User: The target is GrpE, a nucleotide exchange factor from Lactobacillales, and the starting binder is a nanobody. Every structure and every binding outcome discussed here is a structure prediction model's output, not an assay result. Residues are numbered sequentially along each chain.

Target sequence: ISNIQKRNAKERQDAAKYRSQSLAQNLLNVIDNLERAIASPSESEDAQNLKKGIEMVYESFLYALKEEGIEEIDALDQPFDPTLHHAVQTVPVEEGQEADLVVQVYQKGYKLKDRVLRPAMVIVSQ

Starting nanobody: QVQLVESGGGLVQAGGSLRLSCAASGSDLSLYASGWYRQAPGKQRELVAAIASNGRTIYADSVKGRFTLSRDNAKNTVYLQMNSLKPEDTAVYYCNVVTDGPYWGQGTQVTVSS

Predicted complex (target, then binder):
């Protein structure tokens, strides 16, 4: 009975730990679209001021996600890790460059604590 | 469960065009990266073109300027328009979407004769 109680407590802990997973996965598209809007060219002073306001909202949004345990997967200049990264393309290792490094991030990946929500989409030296 | 169905492959003469389609079910392509890979006999699978959830595209150098990738979110379908086809484009073309991991279609054969 003690073993059953320990298992049930762990299952409740896991459910609570990852309860935001479904919402977090759907919010990744919002992060991507905000980044696209921020990267768009701004020519008028009003557009530049609005863009600066959007950047502040974006940073606040990322901070709120991080407080819930949702974080960007480290990718650029890291060793390629197939549990965290998905290689869309490989490029030849250049002289003096190490193999199996992430040399470019095509699309950011995110994790909820230790669960991958979406891998980083990367280009890897080979 | 994610299911991807490719169509539009076939035999075409060099210089010709084909349009590949990949219809997805069980996943919303607008939320994830998707695209096309190809594998010729005796070679490893290689990227042809990919589109990120935000619409950003990436192309293999060998197809830039000849191939155009697009996505129709209403139809949950990605397309690959292949123009100025060359014999070296001959391969099985696979559609892909990456949600929590990669999912692949069964592939469609493209053969370009000289």
């Amino acid at each position: 009975i003690s073993n059953i109680q320990k298992r049930n407590a762990k299952e409740r802990q896991d459910a609570a730990k990852y309860r935001s997973q479904s919402l977090a996965q759907n919010l990744l598209n919002v992060i991507d679209n905000l980044e696209r809007a921020i990267a768009s060219p701004s020519e008028s002073e009003d557009a530049q001021n609005l863009k600066k306001g959007i950047e502040m909202v974006y940073e606040s949004f990322l901070y709120a996600l991080k407080e819930e345990g949702i974080e960007e997967i480290d990718a650029l200049d890291q060793p390629f890790d197939p549990t965290l990264h998905h290689a869309v393309q490989t490029v030849p290792v250049e002289e003096g460059q190490e193999a199996d490094l992430v040399v470019q991030v095509y699309q950011k990946g995110y994790k909820l604590k230790d669960r991958v929500l979406r891998p980083a989409m990367v280009i890897v030296s080979q | 469960q994610v299911q991807l169905v490719e169509s539009g492959g076939g035999l075409v003469q060099a210089g010709g065009s084909l349009r590949l389609s990949c219809a997805a079910s069980g996943s919303d392509l607008s939320l994830y990266a998707s695209g096309w890979y190809r594998q010729a006999p005796g070679k490893q699978r290689e990227l042809v073109a990919a589109i990120a959830s935000n619409g950003r595209t990436i192309y293999a150098d060998s197809v830039k300027g000849r191939f155009t990738l697009s996505r129709d979110n209403a139809k949950n379908t990605v397309y690959l328009q292949m123009n100025s086809l060359k014999p070296e484009d001959t391969a099985v073309y696979y559609c892909n979407v990456v949600t929590d991991g990669p999912y692949w279609g069964q592939g469609t054969q493209v053969t370009v004769s000289s």

How would L31F + N54Y + T99S change the interaction with the target?

Expert: It is predicted to weaken it, so the starting design stays the working design. In CDR1, F31 still rests on the target's N29, as L31 did. In CDR3, S99 grazes L117, R118 and P119 just as T99 did. The visible shift is in CDR2: N54 packs against the target's D32 and R36, and Y54 loses that packing. It keeps the backbone H-bond to R36 and adds a side-chain H-bond to the backbone of Y106. Perhaps the bulky aromatic ring suits this polar, charged corner less well, but three changes came together and none can be blamed alone.

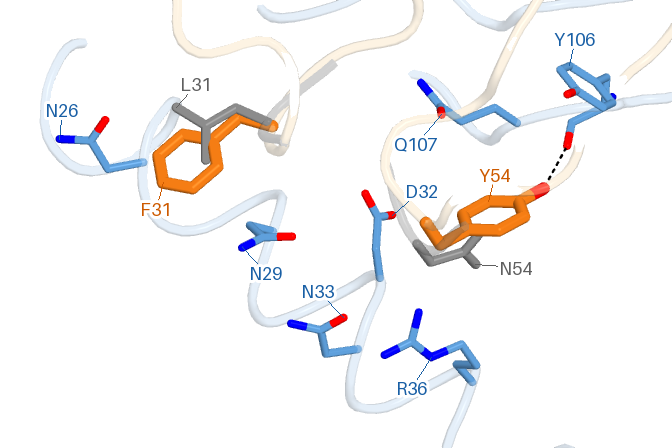
Close-up of L31F and N54Y near target residues N26, N29, D32, R36, Y106 and Q107, with the old side chains gray, the new ones orange and the target's residues blue. Only one of the repeated predictions is pictured each time, with dashes for its possible hydrogen bonds; only those that persist from model to model count as bonds in the text.

User: Would L31Q + T57E + I58V leave the nanobody binding the target any differently from the working design?

Expert: Yes, more weakly, by prediction, and the changes are dropped. L31 packs on the target's N29, whereas Q31 only brushes N26. In CDR2, E57 stays at the edge of Y106, as T57 was, and V58 still packs on Y106. Elsewhere, Y37 gains an H-bond to H86 and L47 gains packing on V88, but N54 loses its packing on R36 and R56 loses its side-chain H-bond to the backbone of Y106. A likely factor is that polar Q31 gives up leucine's hydrophobic contact, though the trial doesn't isolate it.

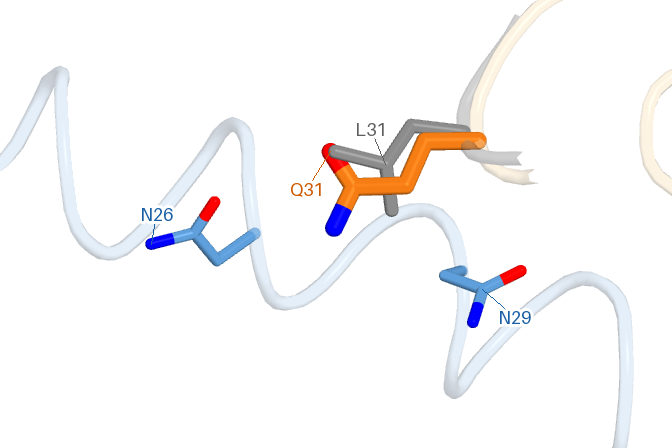
Close-up of L31Q with target residues N26 and N29.

User: Would the A52S + V98Y mutant be a stronger or a weaker candidate for binding the target?

Expert: Much weaker, the model suggests; the working design is unchanged. A52, in CDR2, packs on the target's Y106 and makes a backbone H-bond to it. V98, in CDR3, packs on H86, P119 and M121. The model can't place the mutant reliably, so there are no new contacts to compare. One inference is that tyrosine is too large for the space valine fills, but A52S could also contribute.

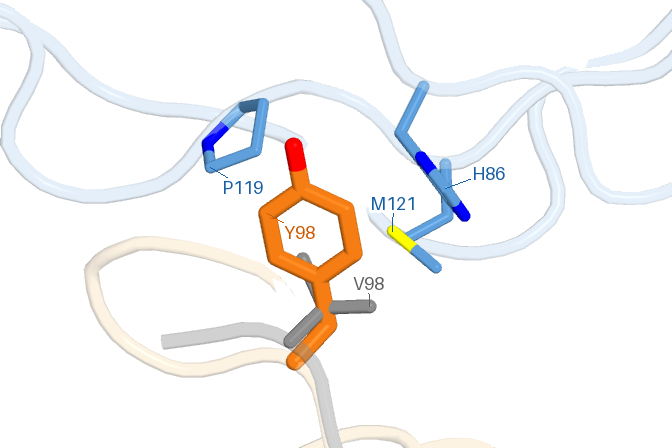
Close-up of V98Y with target residues H86, P119 and M121.

User: Does the N54D + R56S + T57E mutant show enhanced affinity over the working design?

Expert: No, its predicted affinity is diminished, and nothing carries forward. All three positions are in CDR2. N54 sits against the target's D32 and R36; R56 packs on Y106 and H-bonds with it through both backbone and side chain; T57 only skims Y106. The mutant has no trustworthy pose, so what replaces these contacts is unknown. Serine is much shorter than arginine, which probably costs packing on Y106. The new acid at 54 would have both an acid and a base nearby, so its effect is hard to call.

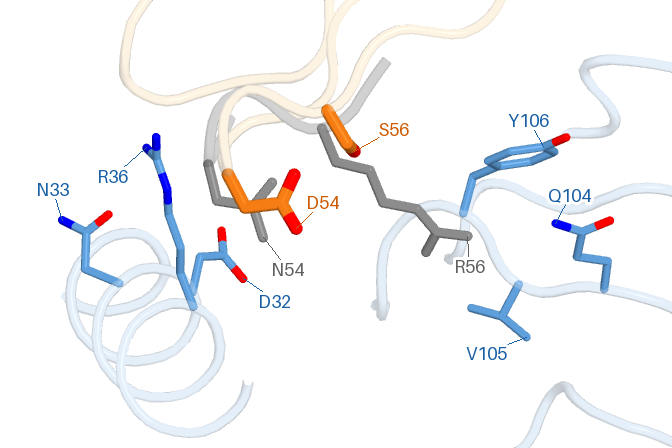
Close-up of N54D and R56S with target residues D32, R36 and Y106.

User: How would S53F + D100W + P102L change the interaction?

Expert: It would weaken it greatly, according to the prediction, so the working design stands. In CDR2, S53 H-bonds to the target's D32 and, through its backbone, to Q107. In CDR3, D100 lies lightly against V116, L117 and P119, while P102 packs on H86. No dependable pose emerges for the mutant. Phenylalanine can't replace serine's side-chain H-bond, and two large aromatics may not fit, but the three effects can't be separated.

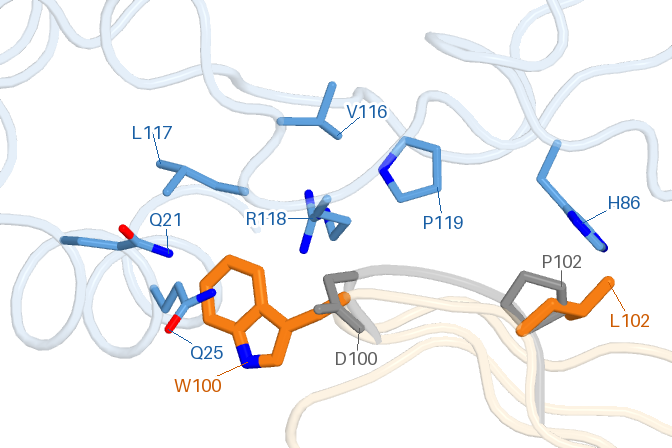
Close-up of D100W and P102L, laid onto the earlier design's pose, with target residues Q25, H86, V116, L117, R118 and P119.

User: Would S30R + A52L leave the nanobody binding any differently?

Expert: Yes, more strongly, by prediction. Both changes are kept, so the working design now has R30 and L52. R30, in CDR1, still only grazes the target's N29, as S30 did. L52 keeps the packing on Y106 and extends it to M121, though position 52 loses its backbone H-bond to Y106. A50 and R56 lose H-bonds to Y106 too, while Y37 gains an H-bond to H86 and L47 packs on V88. The larger hydrophobic side chain plausibly compensates for the lost H-bonds, but the pair was tested together, so the credit is shared.

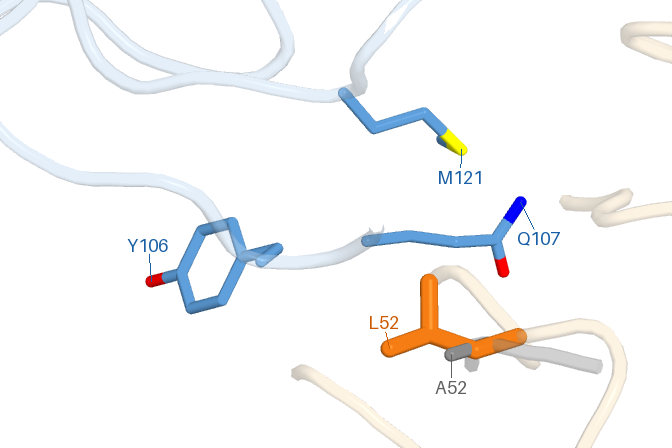
Close-up of A52L with target residues Y106, Q107 and M121.

User: Would the L31G mutant be a stronger or a weaker candidate?

Expert: Weaker, it is predicted, and L31 stays. In the working design this CDR1 leucine packs on the target's N26. G31 has no side chain to do that and merely touches N29. N54 also loses its packing on D32. This is a single change, so the predicted drop belongs to it, most simply through the missing side chain.

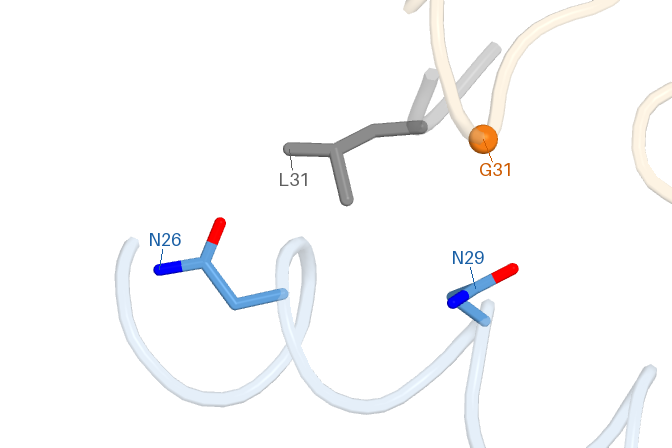
Close-up of L31G with target residues N26 and N29.

User: Does the L52D + I58Q mutant show enhanced affinity over the working design?

Expert: No, the predicted affinity falls sharply, and both changes are rejected. These CDR2 neighbors are hydrophobic: L52 packs on the target's Y106 and M121, and I58 packs on Y106. The mutant yields no reliable pose. Putting a charge and a polar amide where two greasy side chains were buried is a reasonable explanation, though not one that splits the blame between them.

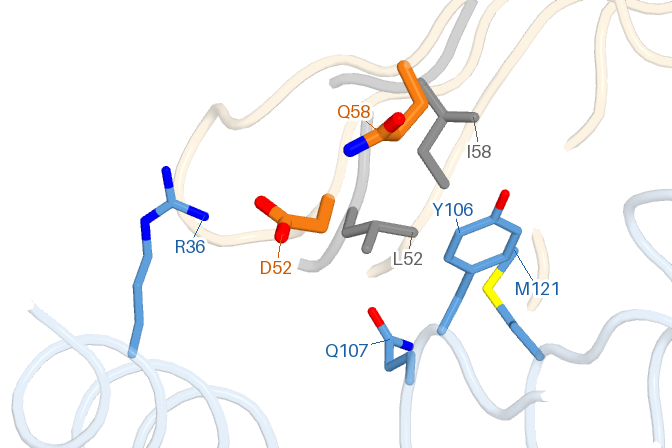
Close-up of L52D and I58Q, laid onto the earlier design's pose, with target residues R36, Y106, Q107 and M121.

User: How would N54S change the interaction?

Expert: It is expected to strengthen it, so S54 joins R30 and L52 in the working design. N54 packs on the target's D32 and R36. The smaller S54 keeps the D32 contact and swaps packing on R36 for a backbone H-bond to it. W104, at the end of CDR3, now packs on H86. Being the only change, N54S earns the predicted gain; a small polar residue seems to sit comfortably beside these charged groups.

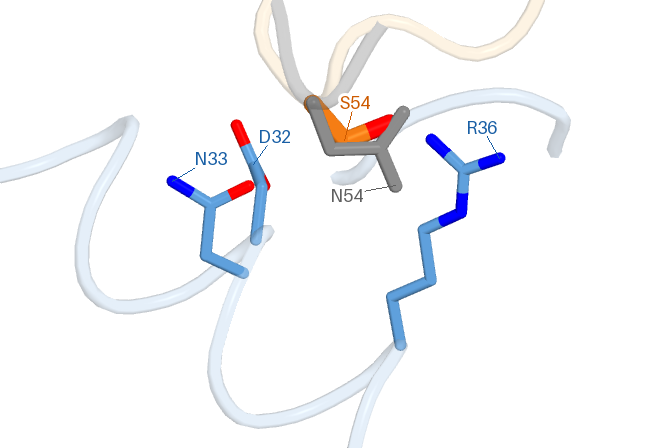
Close-up of N54S with target residues D32 and R36.

User: Would S53D leave the nanobody binding any differently from the working design?

Expert: Yes, far more weakly in the model, so S53 is retained. S53 H-bonds to the target's D32, Q107 and R118. D53 gains a salt bridge with R118 and still H-bonds to Q107, but it puts a second negative charge close to D32. Packing also disappears elsewhere: A33 from M121, S54 from D32 and W104 from H86. Repulsion from D32 probably outweighs the attraction to R118.

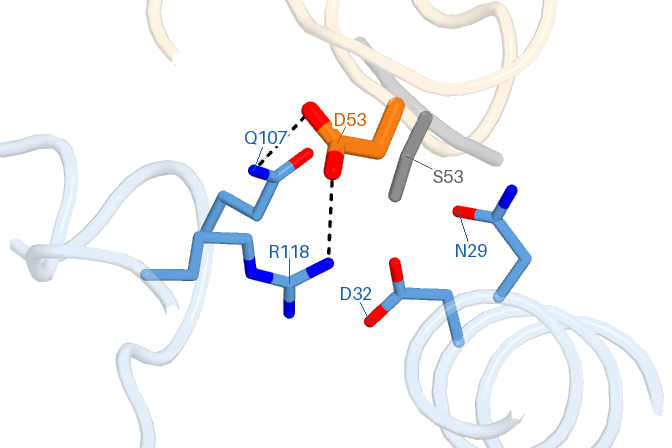
Close-up of S53D with target residues N29, D32, Q107 and R118.

User: Would the L31I + A50Y + S54N mutant be a stronger or a weaker candidate?

Expert: Weaker, by prediction, and the working design keeps L31, A50 and S54. I31 moves onto the target's L28 and makes a backbone H-bond to R118. Y50, in CDR2, packs on V88 and M121, where A50 had no steady contact. N54 keeps the backbone H-bond to R36 but not the packing on D32. Y32 gains packing on R118, while L52 loses M121, S53 loses its H-bond to R118 and W104 loses H86. Bulky Y50 may be displacing L52 from M121, but the trial can't confirm that.

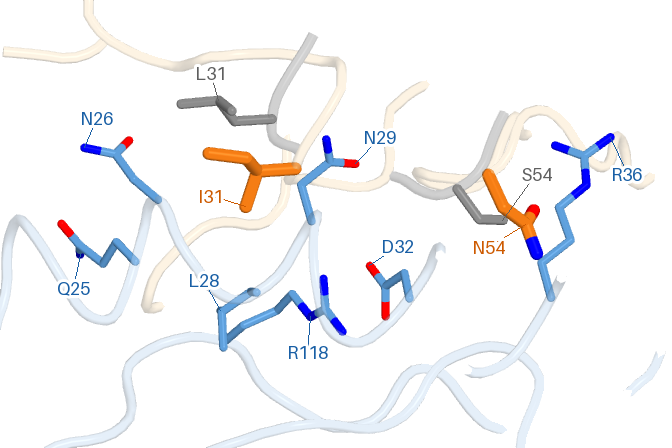
Close-up of L31I and S54N with target residues N26, L28, N29, D32, R36 and R118.

User: Does the D100N + P102L mutant show enhanced affinity?

Expert: No, it is predicted to be greatly diminished, and CDR3 stays as it was. That is surprising from position 100 alone: D100 only skims the target, while N100 packs on L117 and forms a backbone-to-backbone H-bond with it. L102 still packs on H86, as P102 did, and L31 gains N29. Against that, V98 and W104 both lose H86. Losing the negative charge near R118 might matter too, but the contacts don't fully explain so large a drop.

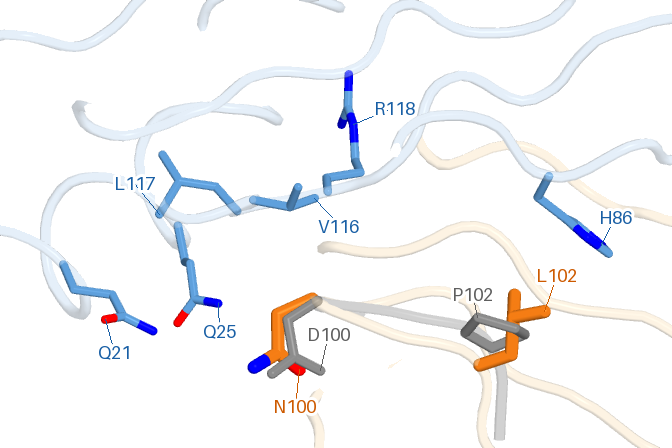
Close-up of D100N and P102L with target residues Q25, H86, V116, L117 and R118.

User: How would L52T + S53T + G101L change the interaction?

Expert: It would weaken it, the model predicts, so all three are discarded. T52 packs on the target's Q107 instead of Y106 and M121. T53 keeps its H-bonds to D32 and Q107 but loses the one to R118. In CDR3, G101 lightly touches P119, and L101 has no steady contact. V98 also loses M121, and W104 loses H86. Threonine's smaller hydrophobic surface at 52 is a likely contributor, not a proven one.

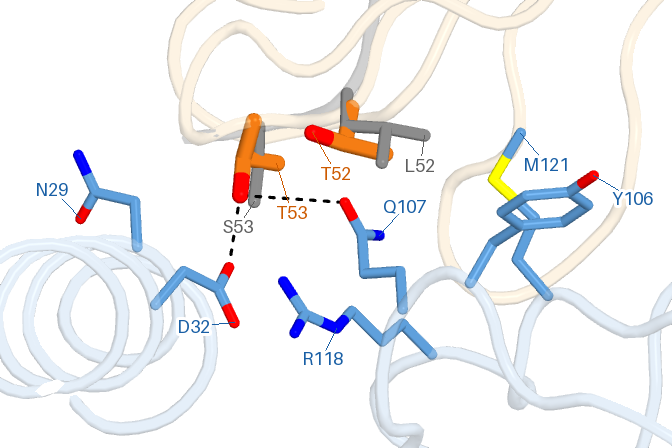
Close-up of L52T and S53T with target residues D32, Y106, Q107, R118 and M121.

User: Would D100L leave the nanobody binding any differently?

Expert: Yes, much more weakly, by prediction; D100 remains. This CDR3 aspartate lies near the target's Q25, V116, L117, R118 and P119 without packing firmly on any of them. The mutant has no dependable pose, so its contacts can't be read. Since nothing else changed, the loss does trace to this position. Replacing a charge near R118 with a greasy side chain is a plausible cause.

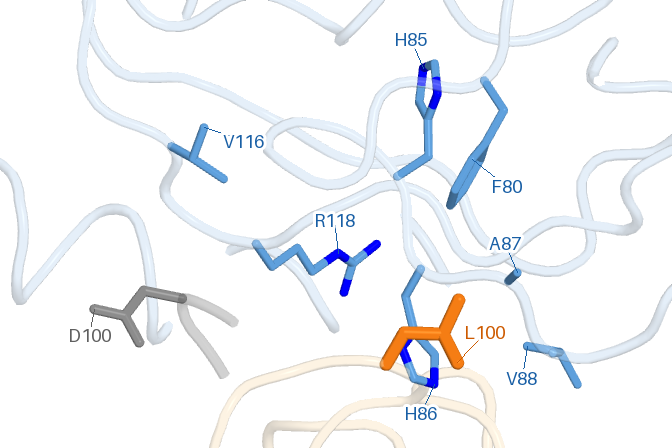
Close-up of D100L, laid onto the earlier design's pose, with target residues H86, V88, V116 and R118.

User: Would the D100H mutant be a stronger or a weaker candidate?

Expert: Weaker, it is predicted, so the aspartate survives again. H100 still skims V116, L117, R118 and P119 but no longer reaches Q25. The clearer losses are in other places: L52 from M121, S54 from D32 and W104 from H86. Histidine removes the negative charge near R118, which may be part of the reason.

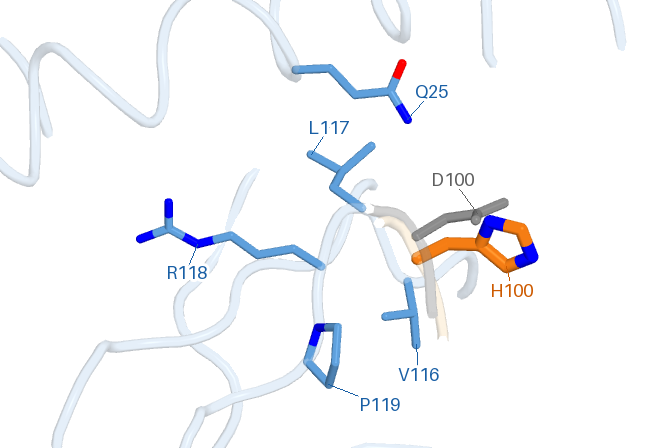
Close-up of D100H with target residues Q25, V116, L117, R118 and P119.

User: Does the A33N + R56T mutant show enhanced affinity over the working design?

Expert: No, predicted affinity is far lower, and neither change is kept. N33, in CDR1, still packs on the target's M121 and adds an H-bond to Q107. T56 just touches R36, whereas R56 packs on Y106. Y32 and S53 gain H-bonds to Q25 and N29, but L52 loses both Y106 and M121, and L47 loses Q89. The new H-bonds seem not to repay the lost packing; which change causes it is unresolved.

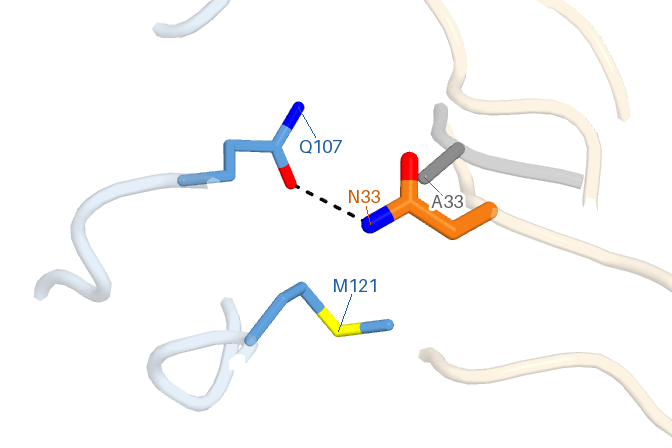
Close-up of A33N with target residues Q107 and M121.

User: How would D28K + S54N + R56I change the interaction?

Expert: It is predicted to strengthen it, and the working design now carries K28, R30, L52, N54 and I56. K28, in CDR1, touches nothing steadily, as with D28. N54 packs on the target's D32 and Q107, keeps the backbone H-bond to R36 and adds a side-chain H-bond to the backbone of Y106. I56 packs on Y106, as R56 did. R30 now packs on Q25 and H-bonds to it and to S22. L31, Y37 and S53 each lose a contact, to N26, H86 and D32 respectively. More polar contacts around R30 and N54 may explain the gain, but it belongs to the trio.

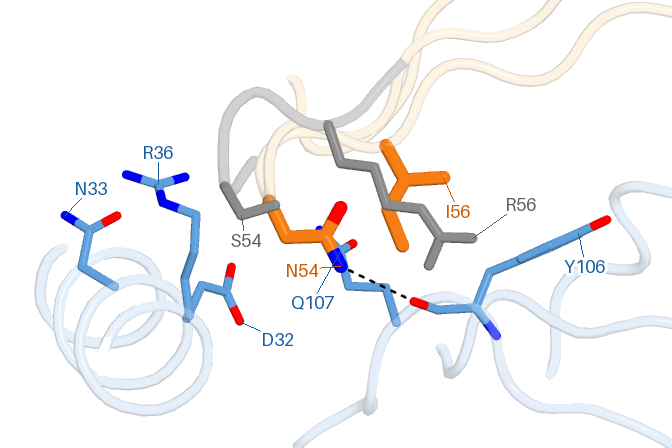
Close-up of S54N and R56I with target residues D32, R36, Y106 and Q107.

User: Would G101Y leave the nanobody binding any differently?

Expert: Yes, more weakly, in the prediction, so G101 stays. G101 barely meets P119, and Y101 finds no steady contact at all. R30 loses its contacts with S22 and Q25, gaining only a backbone H-bond to N29, while S53 gains H-bonds to D32 and R118. The large ring may disturb the loop without earning a contact of its own.

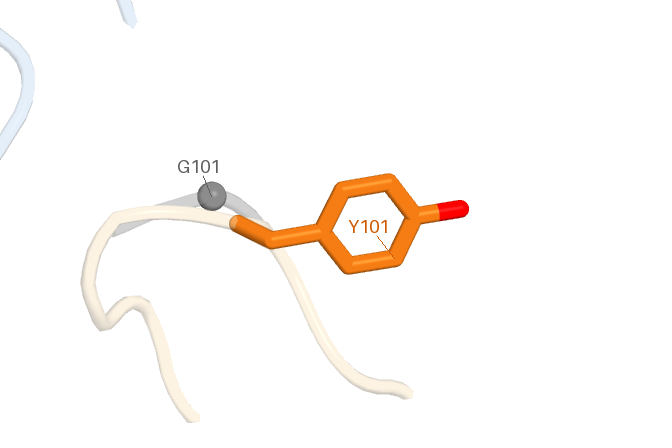
Close-up of G101Y, with no target residue close enough to be drawn.

User: Which design does that leave as the overall best?

Expert: The one formed by D28K + S54N + R56I. Compared with the start it carries D28K, S30R, A52L and R56I, with position 54 back to asparagine. It is predicted to bind far more strongly than the start, with a confidently modelled interface.

Final design: QVQLVESGGGLVQAGGSLRLSCAASGSKLRLYASGWYRQAPGKQRELVAAILSNGITIYADSVKGRFTLSRDNAKNTVYLQMNSLKPEDTAVYYCNVVTDGPYWGQGTQVTVSS

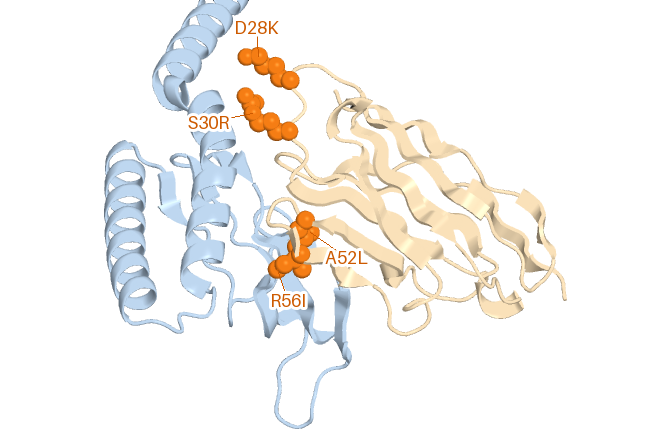
The whole final complex, with the target pale blue, the binder pale orange and the side chains that differ from the start shown as orange spheres.

User: So what does this target want from a binder?

Expert: The predictions favor a hydrophobic center with polar contacts around it. L52 packs on the target's Y106, Q107 and M121, with I56 and I58 also on Y106. At 52, the mutants with serine, aspartate or threonine all fell, though always alongside other changes. V98 covers H86, P119 and M121, and A33 adds contact with M121. Framework Y37 and L47 cover V88, with L47 also on Q89, but neither was varied.

Around that center, keep side chains polar and suited to the local charge. R30 reaches S22, Q25 and N26. Serine suits 53, where aspartate alone, close to D32, cost a great deal. At 54, asparagine and serine each appear in an improved design, so the better choice depends on the surroundings; tyrosine and aspartate appeared only in weaker mixtures.

Some positions matter more than their contacts suggest. D100 touches the target lightly, yet leucine or histidine alone weakened the prediction, and the mixtures with tryptophan or asparagine fell too. G101 disfavors tyrosine, and leucine did no better in a mixture. L31 is best left alone: glycine by itself hurt, and no mixture that replaced it improved.

What to avoid, then, is acid near D32, polar replacements in the patch over Y106 and M121, and bulk in CDR3 that brings no contact. P102L remains an open question, because it was only tried with D100 changed as well.